Biochemist: The target is the CHM2A protein: MPLEFLFGRRMTPEEMLRKNQRALNKAMRDLDRERGKMEAQEKKLINDIKKMAKDGQMDAVKVMALDLVRTRRYVKKFIMMRANIQAVSLKIQTLRSVLRYRLRYFPQCSRYA

The starting minibinder is: MPSILERLRRRNGDDDDDLFELFEDMFNLIFELLKEIREIIRLLVSGFSDDERDEIMDEIDEFIDNYEDLL

Structure prediction before any mutation:
């Protein structure tokens, strides 16, 4: 169902892009927050592994080591997702600047719509 | 609106699949947003020359392909 029907007026593509840029920014903040939680869990796991190794609890160390490797793998995945989102957000900023320039100096683009 | 990641963490507790489900749900949410942005960009550049429009759309499609490869 198109958004135009829900609002009773057309949202311009520029307004839609601005809304989606805000959503990208929120997604970046959410990714940073979740990565921070996983990094804190990583630090806790390292300390717990050290304690269990000193106590000779090697079966627990094995389980915790698997959790650590898995946590580190997903920390890397979140870092890469964030980098991709930031790259897209920069491209959106560049495109918005190009559009504002074109509409100011060459309004003939709206003539062909 | 509360983040999907917070809801999933609260629900699952100690399941070994929690990190994969967290990643997959966040990945899918962002993937849908990128596809929506692609369509909006297509509308915005519809009045551009064919060469400039194709260059912009190829660039955004490359970003989406690189993002999809993270899965």
């Amino acid at each position: 169902m198109p958004l135009e029907f829900l609002f009773g007026r057309r949202m311009t593509p520029e307004e839609m892009l601005r809304k989606n840029q805000r959503a990208l920014n929120k997604a970046m903040r959410d990714l940073d927050r979740e990565r921070g939680k996983m990094e804190a869990q990583e630090k806790k796991l390292i300390n717990d592994i050290k304690k269990m190794a000193k106590d000779g609890q090697m079966d627990a160390v094995k389980v915790m080591a698997l959790d650590l490797v898995r946590t580190r793998r997903y920390v890397k995945k979140f870092i890469m997702m964030r980098a991709n989102i930031q790259a897209v957000s920069l491209k959106i900023q560049t495109l918005r600047s190009v559009l504002r320039y074109r509409l100011r100096y060459f309004p003939q683009c709206s003539r062909y719509a | 609106m509360p983040s999907i990641l917070e809801r999933l963490r609260r629900r699952n507790g100690d399941d070994d699949d929690d990190l994969f489900e967290l990643f997959e749900d966040m990945f899918n949410l962002i993937f849908e947003l990128l596809k929506e942005i692609r369509e909006i960009i297509r509308l915005l550049v519809s009045g551009f020359s064919d060469d400039e429009r194709d260059e912009i759309m190829d660039e955004i499609d490359e970003f989406i392909d690189n993002y999809e490869d993270l899965l």

Structural biologist: All the structures and binding outcomes here are computational predictions, and none has been measured.

Biochemist: Binder Glu6 has no steady target contact, while Leu19, on helix 2, rests against the target's Met38, Arg70 and Tyr74. Would E6D+L19I hurt the binder's grip?

Structural biologist: No, predicted binding holds steady. Asp6 makes no contact either, and Ile19 keeps only Tyr74, so the other two contacts seem dispensable.

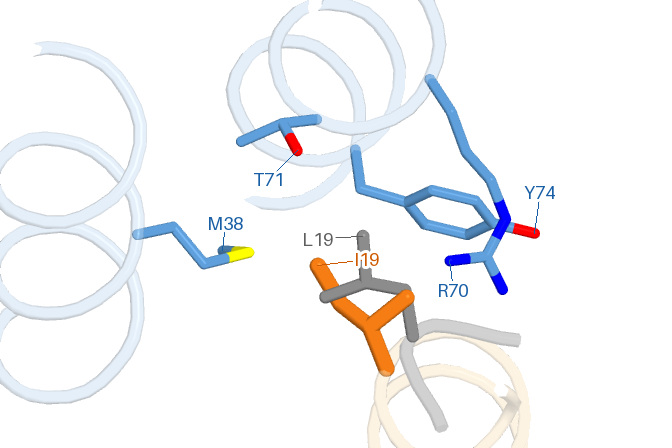
L19I near target Met38, Arg70, Thr71 and Tyr74, with the old side chain gray, the new one orange and target residues blue. Here and below, any dashes link polar atoms that lie close in one sampled model; the text follows the consensus of the predictions, so the two can differ.

Biochemist: Binder Phe20 grazes target Tyr74, and Ile60, on helix 3, grazes target Val88. Is F20P+I60L an improvement over the running best?

Structural biologist: No, it's computed to be on par. Pro20 meets Arg70 and Tyr74, while Leu60 loses Val88. Proline usually strains a helix, but may be tolerated this near the start of one.

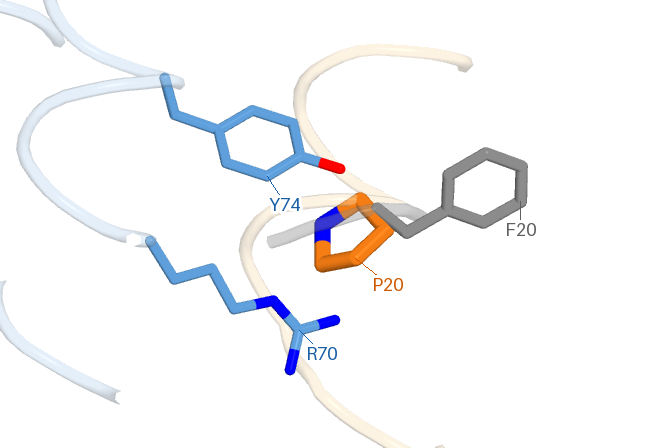
F20P beside target Arg70 and Tyr74.

Biochemist: Back at binder Leu19, against Met38, Arg70 and Tyr74, what's the outcome of L19F?

Structural biologist: No meaningful shift is predicted. The ring trades the target's Arg70 for Gln41 and Thr71. This site apparently accepts several hydrophobic shapes.

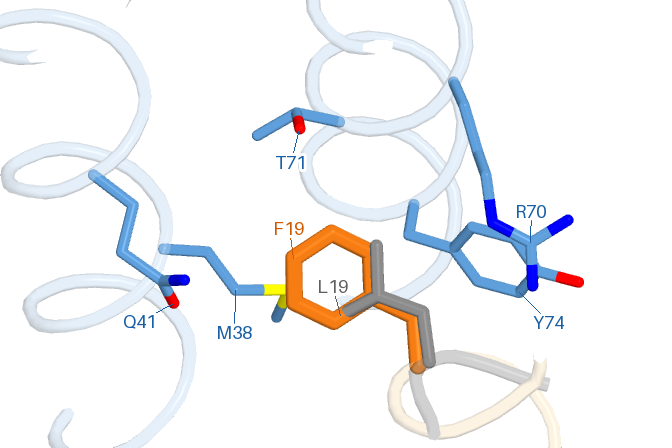
L19F among target Met38, Gln41, Arg70, Thr71 and Tyr74.

Biochemist: Binder Phe48, in the loop after helix 2, lies on target Leu99 and Arg102. Does F48L leave affinity intact?

Structural biologist: Yes, predicted affinity is intact. Leu48 keeps only Arg102, which suggests an aromatic ring isn't essential.

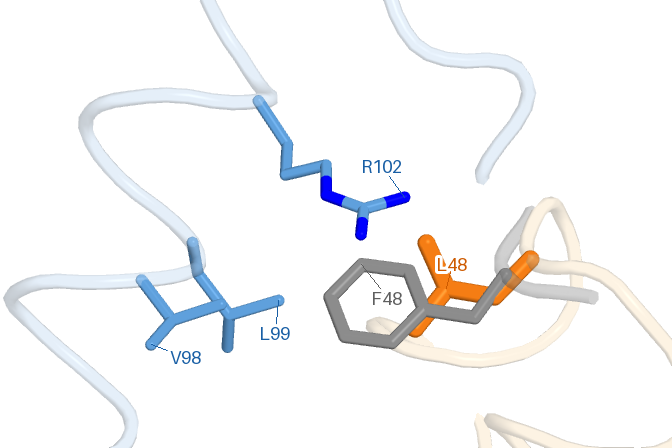
F48L near target Val98, Leu99 and Arg102.

Biochemist: Binder Leu5 brushes target Glu34, and Glu59 forms a salt bridge with target Lys91. Does L5Y+E59L do anything to binding?

Structural biologist: Not really, it's neutral in the prediction, though the binder shifts position. Tyr5 has no steady contact, and Leu59 sits against Ala87, Val88 and Lys91. Hydrophobic packing may make up for the lost bridge.

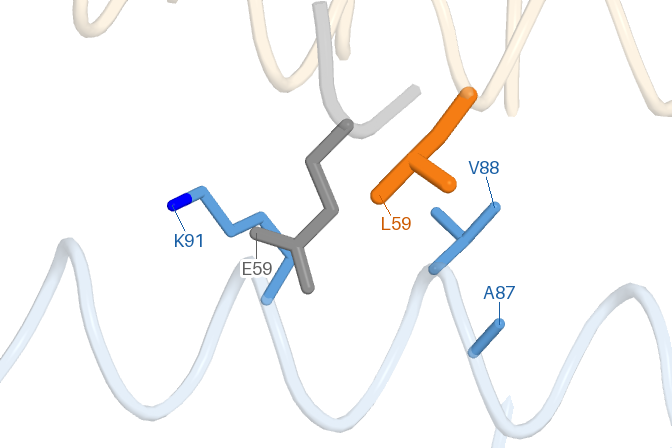
E59L near target Ala87, Val88 and Lys91, with the old binder overlaid on the new pose.

Biochemist: Would L5K, at that same light contact with target Glu34, hurt the grip?

Structural biologist: No, binding is expected to hold. Lys5 forms no steady contact despite the opposite charge, so this helix 1 position looks peripheral.

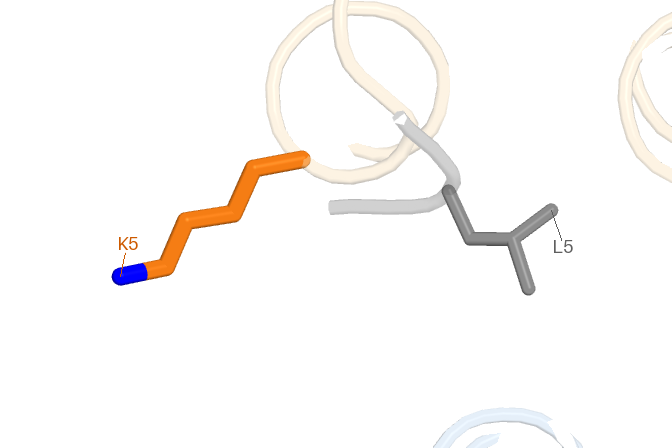
L5K, with the old binder overlaid on the new pose and no target residue close enough to draw.

Biochemist: F48M+E59M replaces the ring on target Leu99 and Arg102 and the bridge to Lys91. Does it improve on the running best?

Structural biologist: No, it's a large predicted step backward. Both methionines only skim those partners. Loosening two sites together may be the cause, but I can't separate the edits, and leucine was tolerated at each.

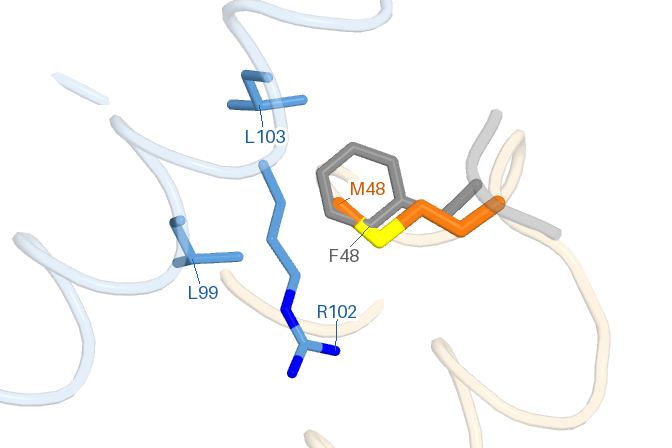
F48M near target Leu99, Arg102 and Leu103, with the old binder overlaid on the new pose.

Biochemist: Binder Asp17 has no steady partner, while Phe48 covers Leu99 and Arg102. What comes of D17E+F48E?

Structural biologist: A reduction in predicted binding. The binder moves, and neither glutamate holds on to the target. Losing the ring's nonpolar surface is the likelier cause, though the edits come together.

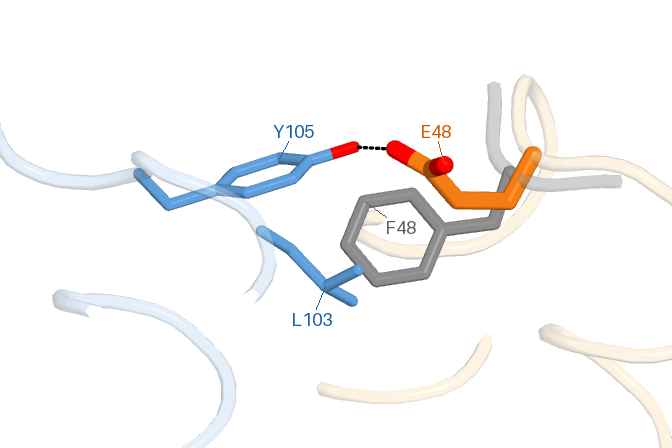
F48E with target Leu103 and Tyr105, the old binder overlaid on the new pose.

Biochemist: Does I60L alone, where the binder grazes target Val88, leave affinity intact?

Structural biologist: Yes, as modelled. Leu60 again loses that contact, which probably contributes little.

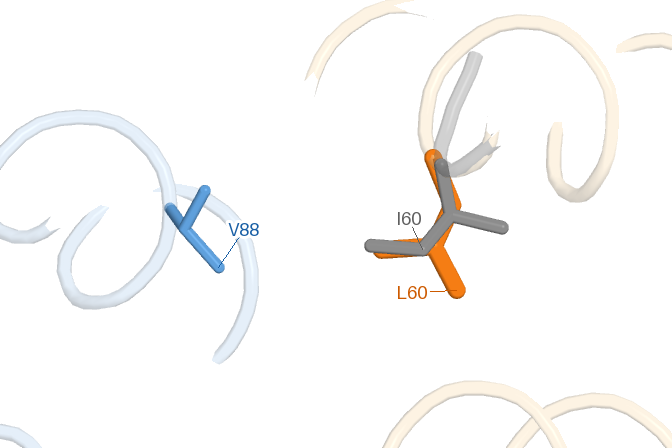
I60L beside target Val88.

Biochemist: Binder Ile41, on helix 2, touches target Leu95. Does I41F+F48Q, which also replaces the ring on Leu99 and Arg102, affect binding?

Structural biologist: Yes, it weakens predicted binding. Phe41 reaches the target's Leu17, Ile92, Leu95, Arg96 and Leu99, while Gln48 only brushes Arg102, Leu103 and Ser110. A polar residue at 48 may cost more than that packing gains, or Phe41 may crowd the site.

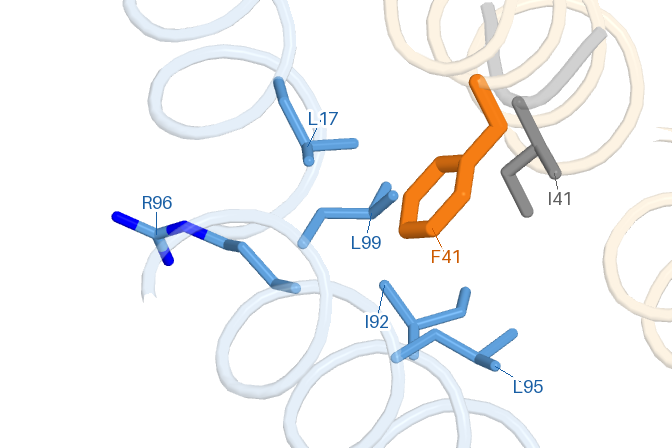
I41F among target Leu17, Ile92, Leu95, Arg96 and Leu99.

Biochemist: Binder Ile40, on helix 2, lies against target Met16, Leu17 and Asn20. Would I40D hurt the grip?

Structural biologist: No, it's predicted to improve it. Asp40 keeps Met16, forms a salt bridge with target Lys19 and hydrogen-bonds to Asn20. Binder Glu36 also pairs with Lys19. This polar edge seems better served by a carboxylate, and the variant becomes the running best.

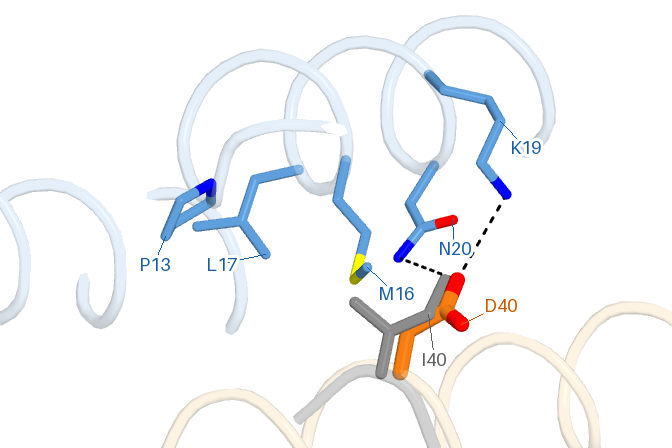
I40D near target Pro13, Met16, Leu17, Lys19 and Asn20.

Biochemist: In that design, binder Leu43 has no steady contact, and Phe48 lies on target Val98, Leu99 and Arg102. Is L43N+F48E an improvement?

Structural biologist: No, it's computed to be a step backward. Asn43 finds no partner, Glu48 only grazes Arg102, and the binder shifts, losing the bridge from Glu36 to Lys19. Both Glu48 variants suggest that an opposite charge can't replace the packing there.

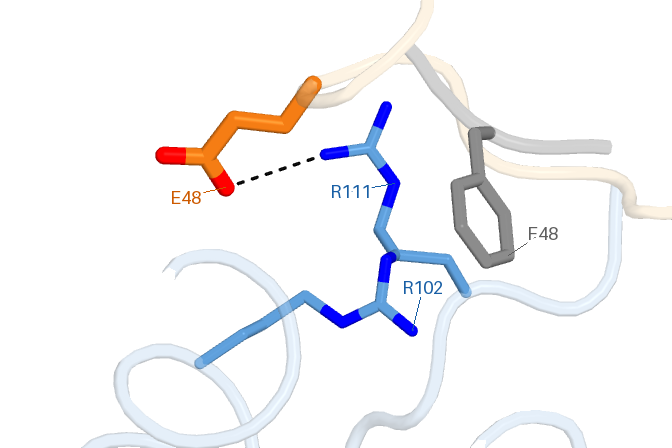
F48E with target Arg102 and Arg111, the old binder overlaid on the new pose.

Biochemist: Binder Phe20 still just grazes target Tyr74. What's the outcome of F20A?

Structural biologist: No meaningful shift in predicted binding. Ala20 brushes Arg70 and Tyr74, and binder Asp16 loses its bridge to Arg70. Neither the ring nor that bridge appears essential.

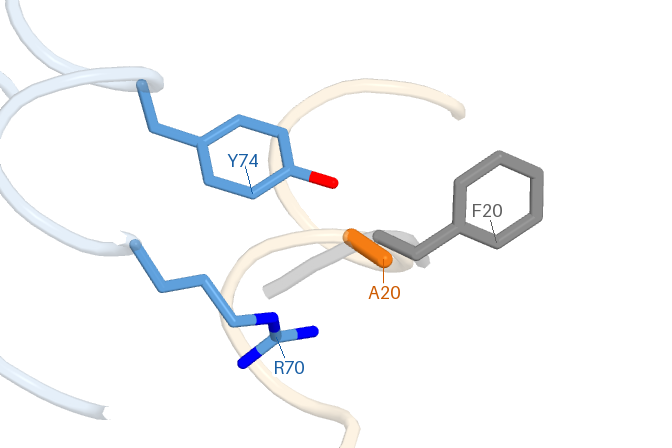
F20A beside target Arg70 and Tyr74.

Biochemist: Binder Asp15, on helix 2, sits near a like charge, target Asp67. Does D15N leave affinity intact?

Structural biologist: Yes, predicted affinity is unchanged. Asn15 lightly touches Asp67 and Arg70. Any repulsion it removes is probably weak.

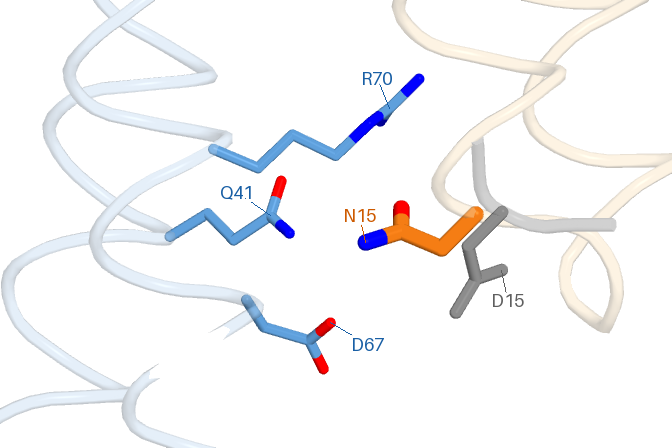
D15N near target Gln41, Asp67 and Arg70.

Biochemist: On helix 2, binder Met26 contacts target Asp30, Leu31, Glu34 and Phe78, and Leu44 contacts Pro13, Met16 and Leu17. Does M26H+L44V do anything to binding?

Structural biologist: Yes, it strengthens predicted binding, giving a new running best. His26 keeps all but Asp30, Val44 exchanges Met16 for Leu99, and binder Leu34 and Tyr67 gain target Ile85. Histidine may suit a partly acidic site, and the smaller valine may let the helix settle, but neither edit is tested alone.

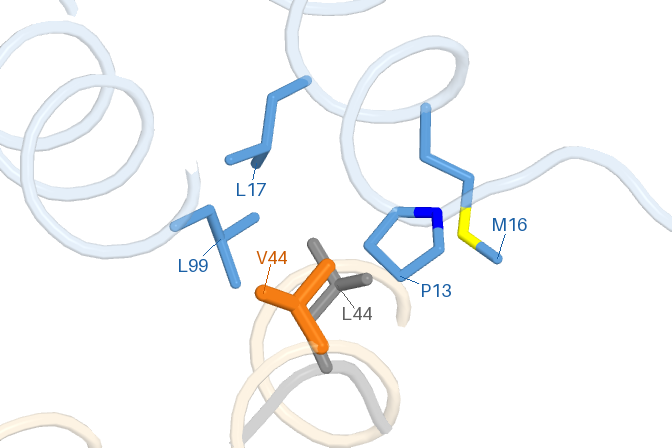
L44V among target Pro13, Met16, Leu17 and Leu99.

Biochemist: Binder Ile4, on helix 1, has no steady target contact. Would I4V hurt the grip?

Structural biologist: No, binding should hold, by the prediction. Val4 stays clear of the target too, which likely explains it.

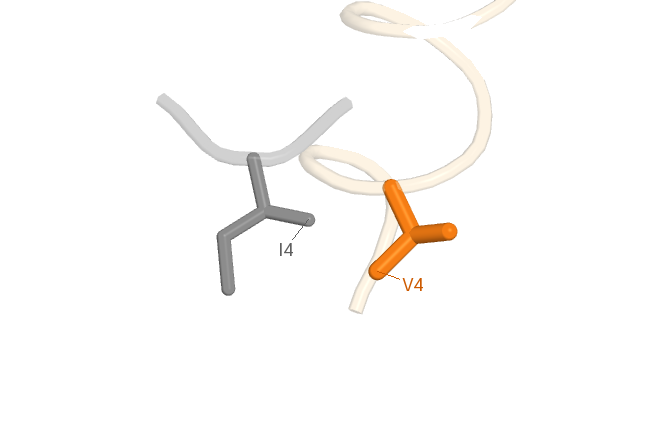
I4V, with the old binder overlaid on the new pose and no target residue close enough to draw.

Biochemist: Binder Phe48 now covers target Leu95, Val98, Leu99 and Arg102, and the terminal Leu71 has no steady partner. Is F48W+L71R an improvement?

Structural biologist: No, it's predicted to be on par. Trp48 keeps all but Leu99, and Arg71 just brushes target Lys77. The larger ring seems to do much the same job.

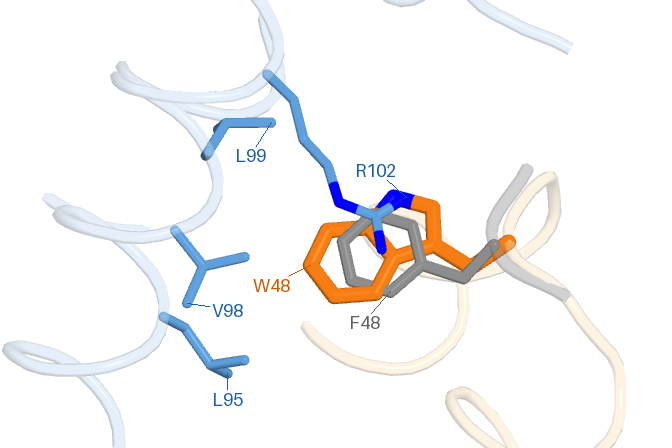
F48W near target Leu95, Val98, Leu99 and Arg102.

Biochemist: Which design is best overall?

Structural biologist: The one carrying M26H+I40D+L44V, with a confidently modelled interface and far better predicted binding than the start: MPSILERLRRRNGDDDDDLFELFEDHFNLIFELLKEIREDIRLVVSGFSDDERDEIMDEIDEFIDNYEDLL

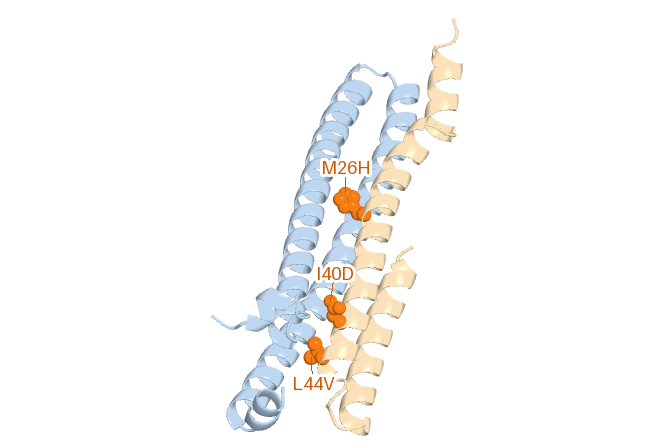
The final complex, with the target pale blue, the binder pale orange and the changed side chains as orange spheres.

Biochemist: So what does this target want from a binder?

Structural biologist: The predictions favor a long hydrophobic face with polar partners at its edges. On binder helix 2, Phe23, Phe27, Ile30, Leu34, Ile37 and Ile41 cover the target's helical surface, including Phe78, Met81, Ile85, Val88, Ile92 and Leu95. Phe63, Tyr67 and Leu70 add packing from helix 3. Of these, only Ile41 is varied, so their importance is inferred from the structure.

At the edges, the predictions favor aspartate at binder position 40, facing target Lys19 and Asn20, and histidine at 26 together with valine at 44. Position 19 accepts leucine, isoleucine or phenylalanine, and the edits at 4, 5, 15, 20 and 60 matter little.

Position 48 does best with phenylalanine, leucine or tryptophan against the patch around target Arg102. The predictions argue against glutamate or glutamine there, and against methionines at both 48 and 59, though each of those verdicts comes from paired edits.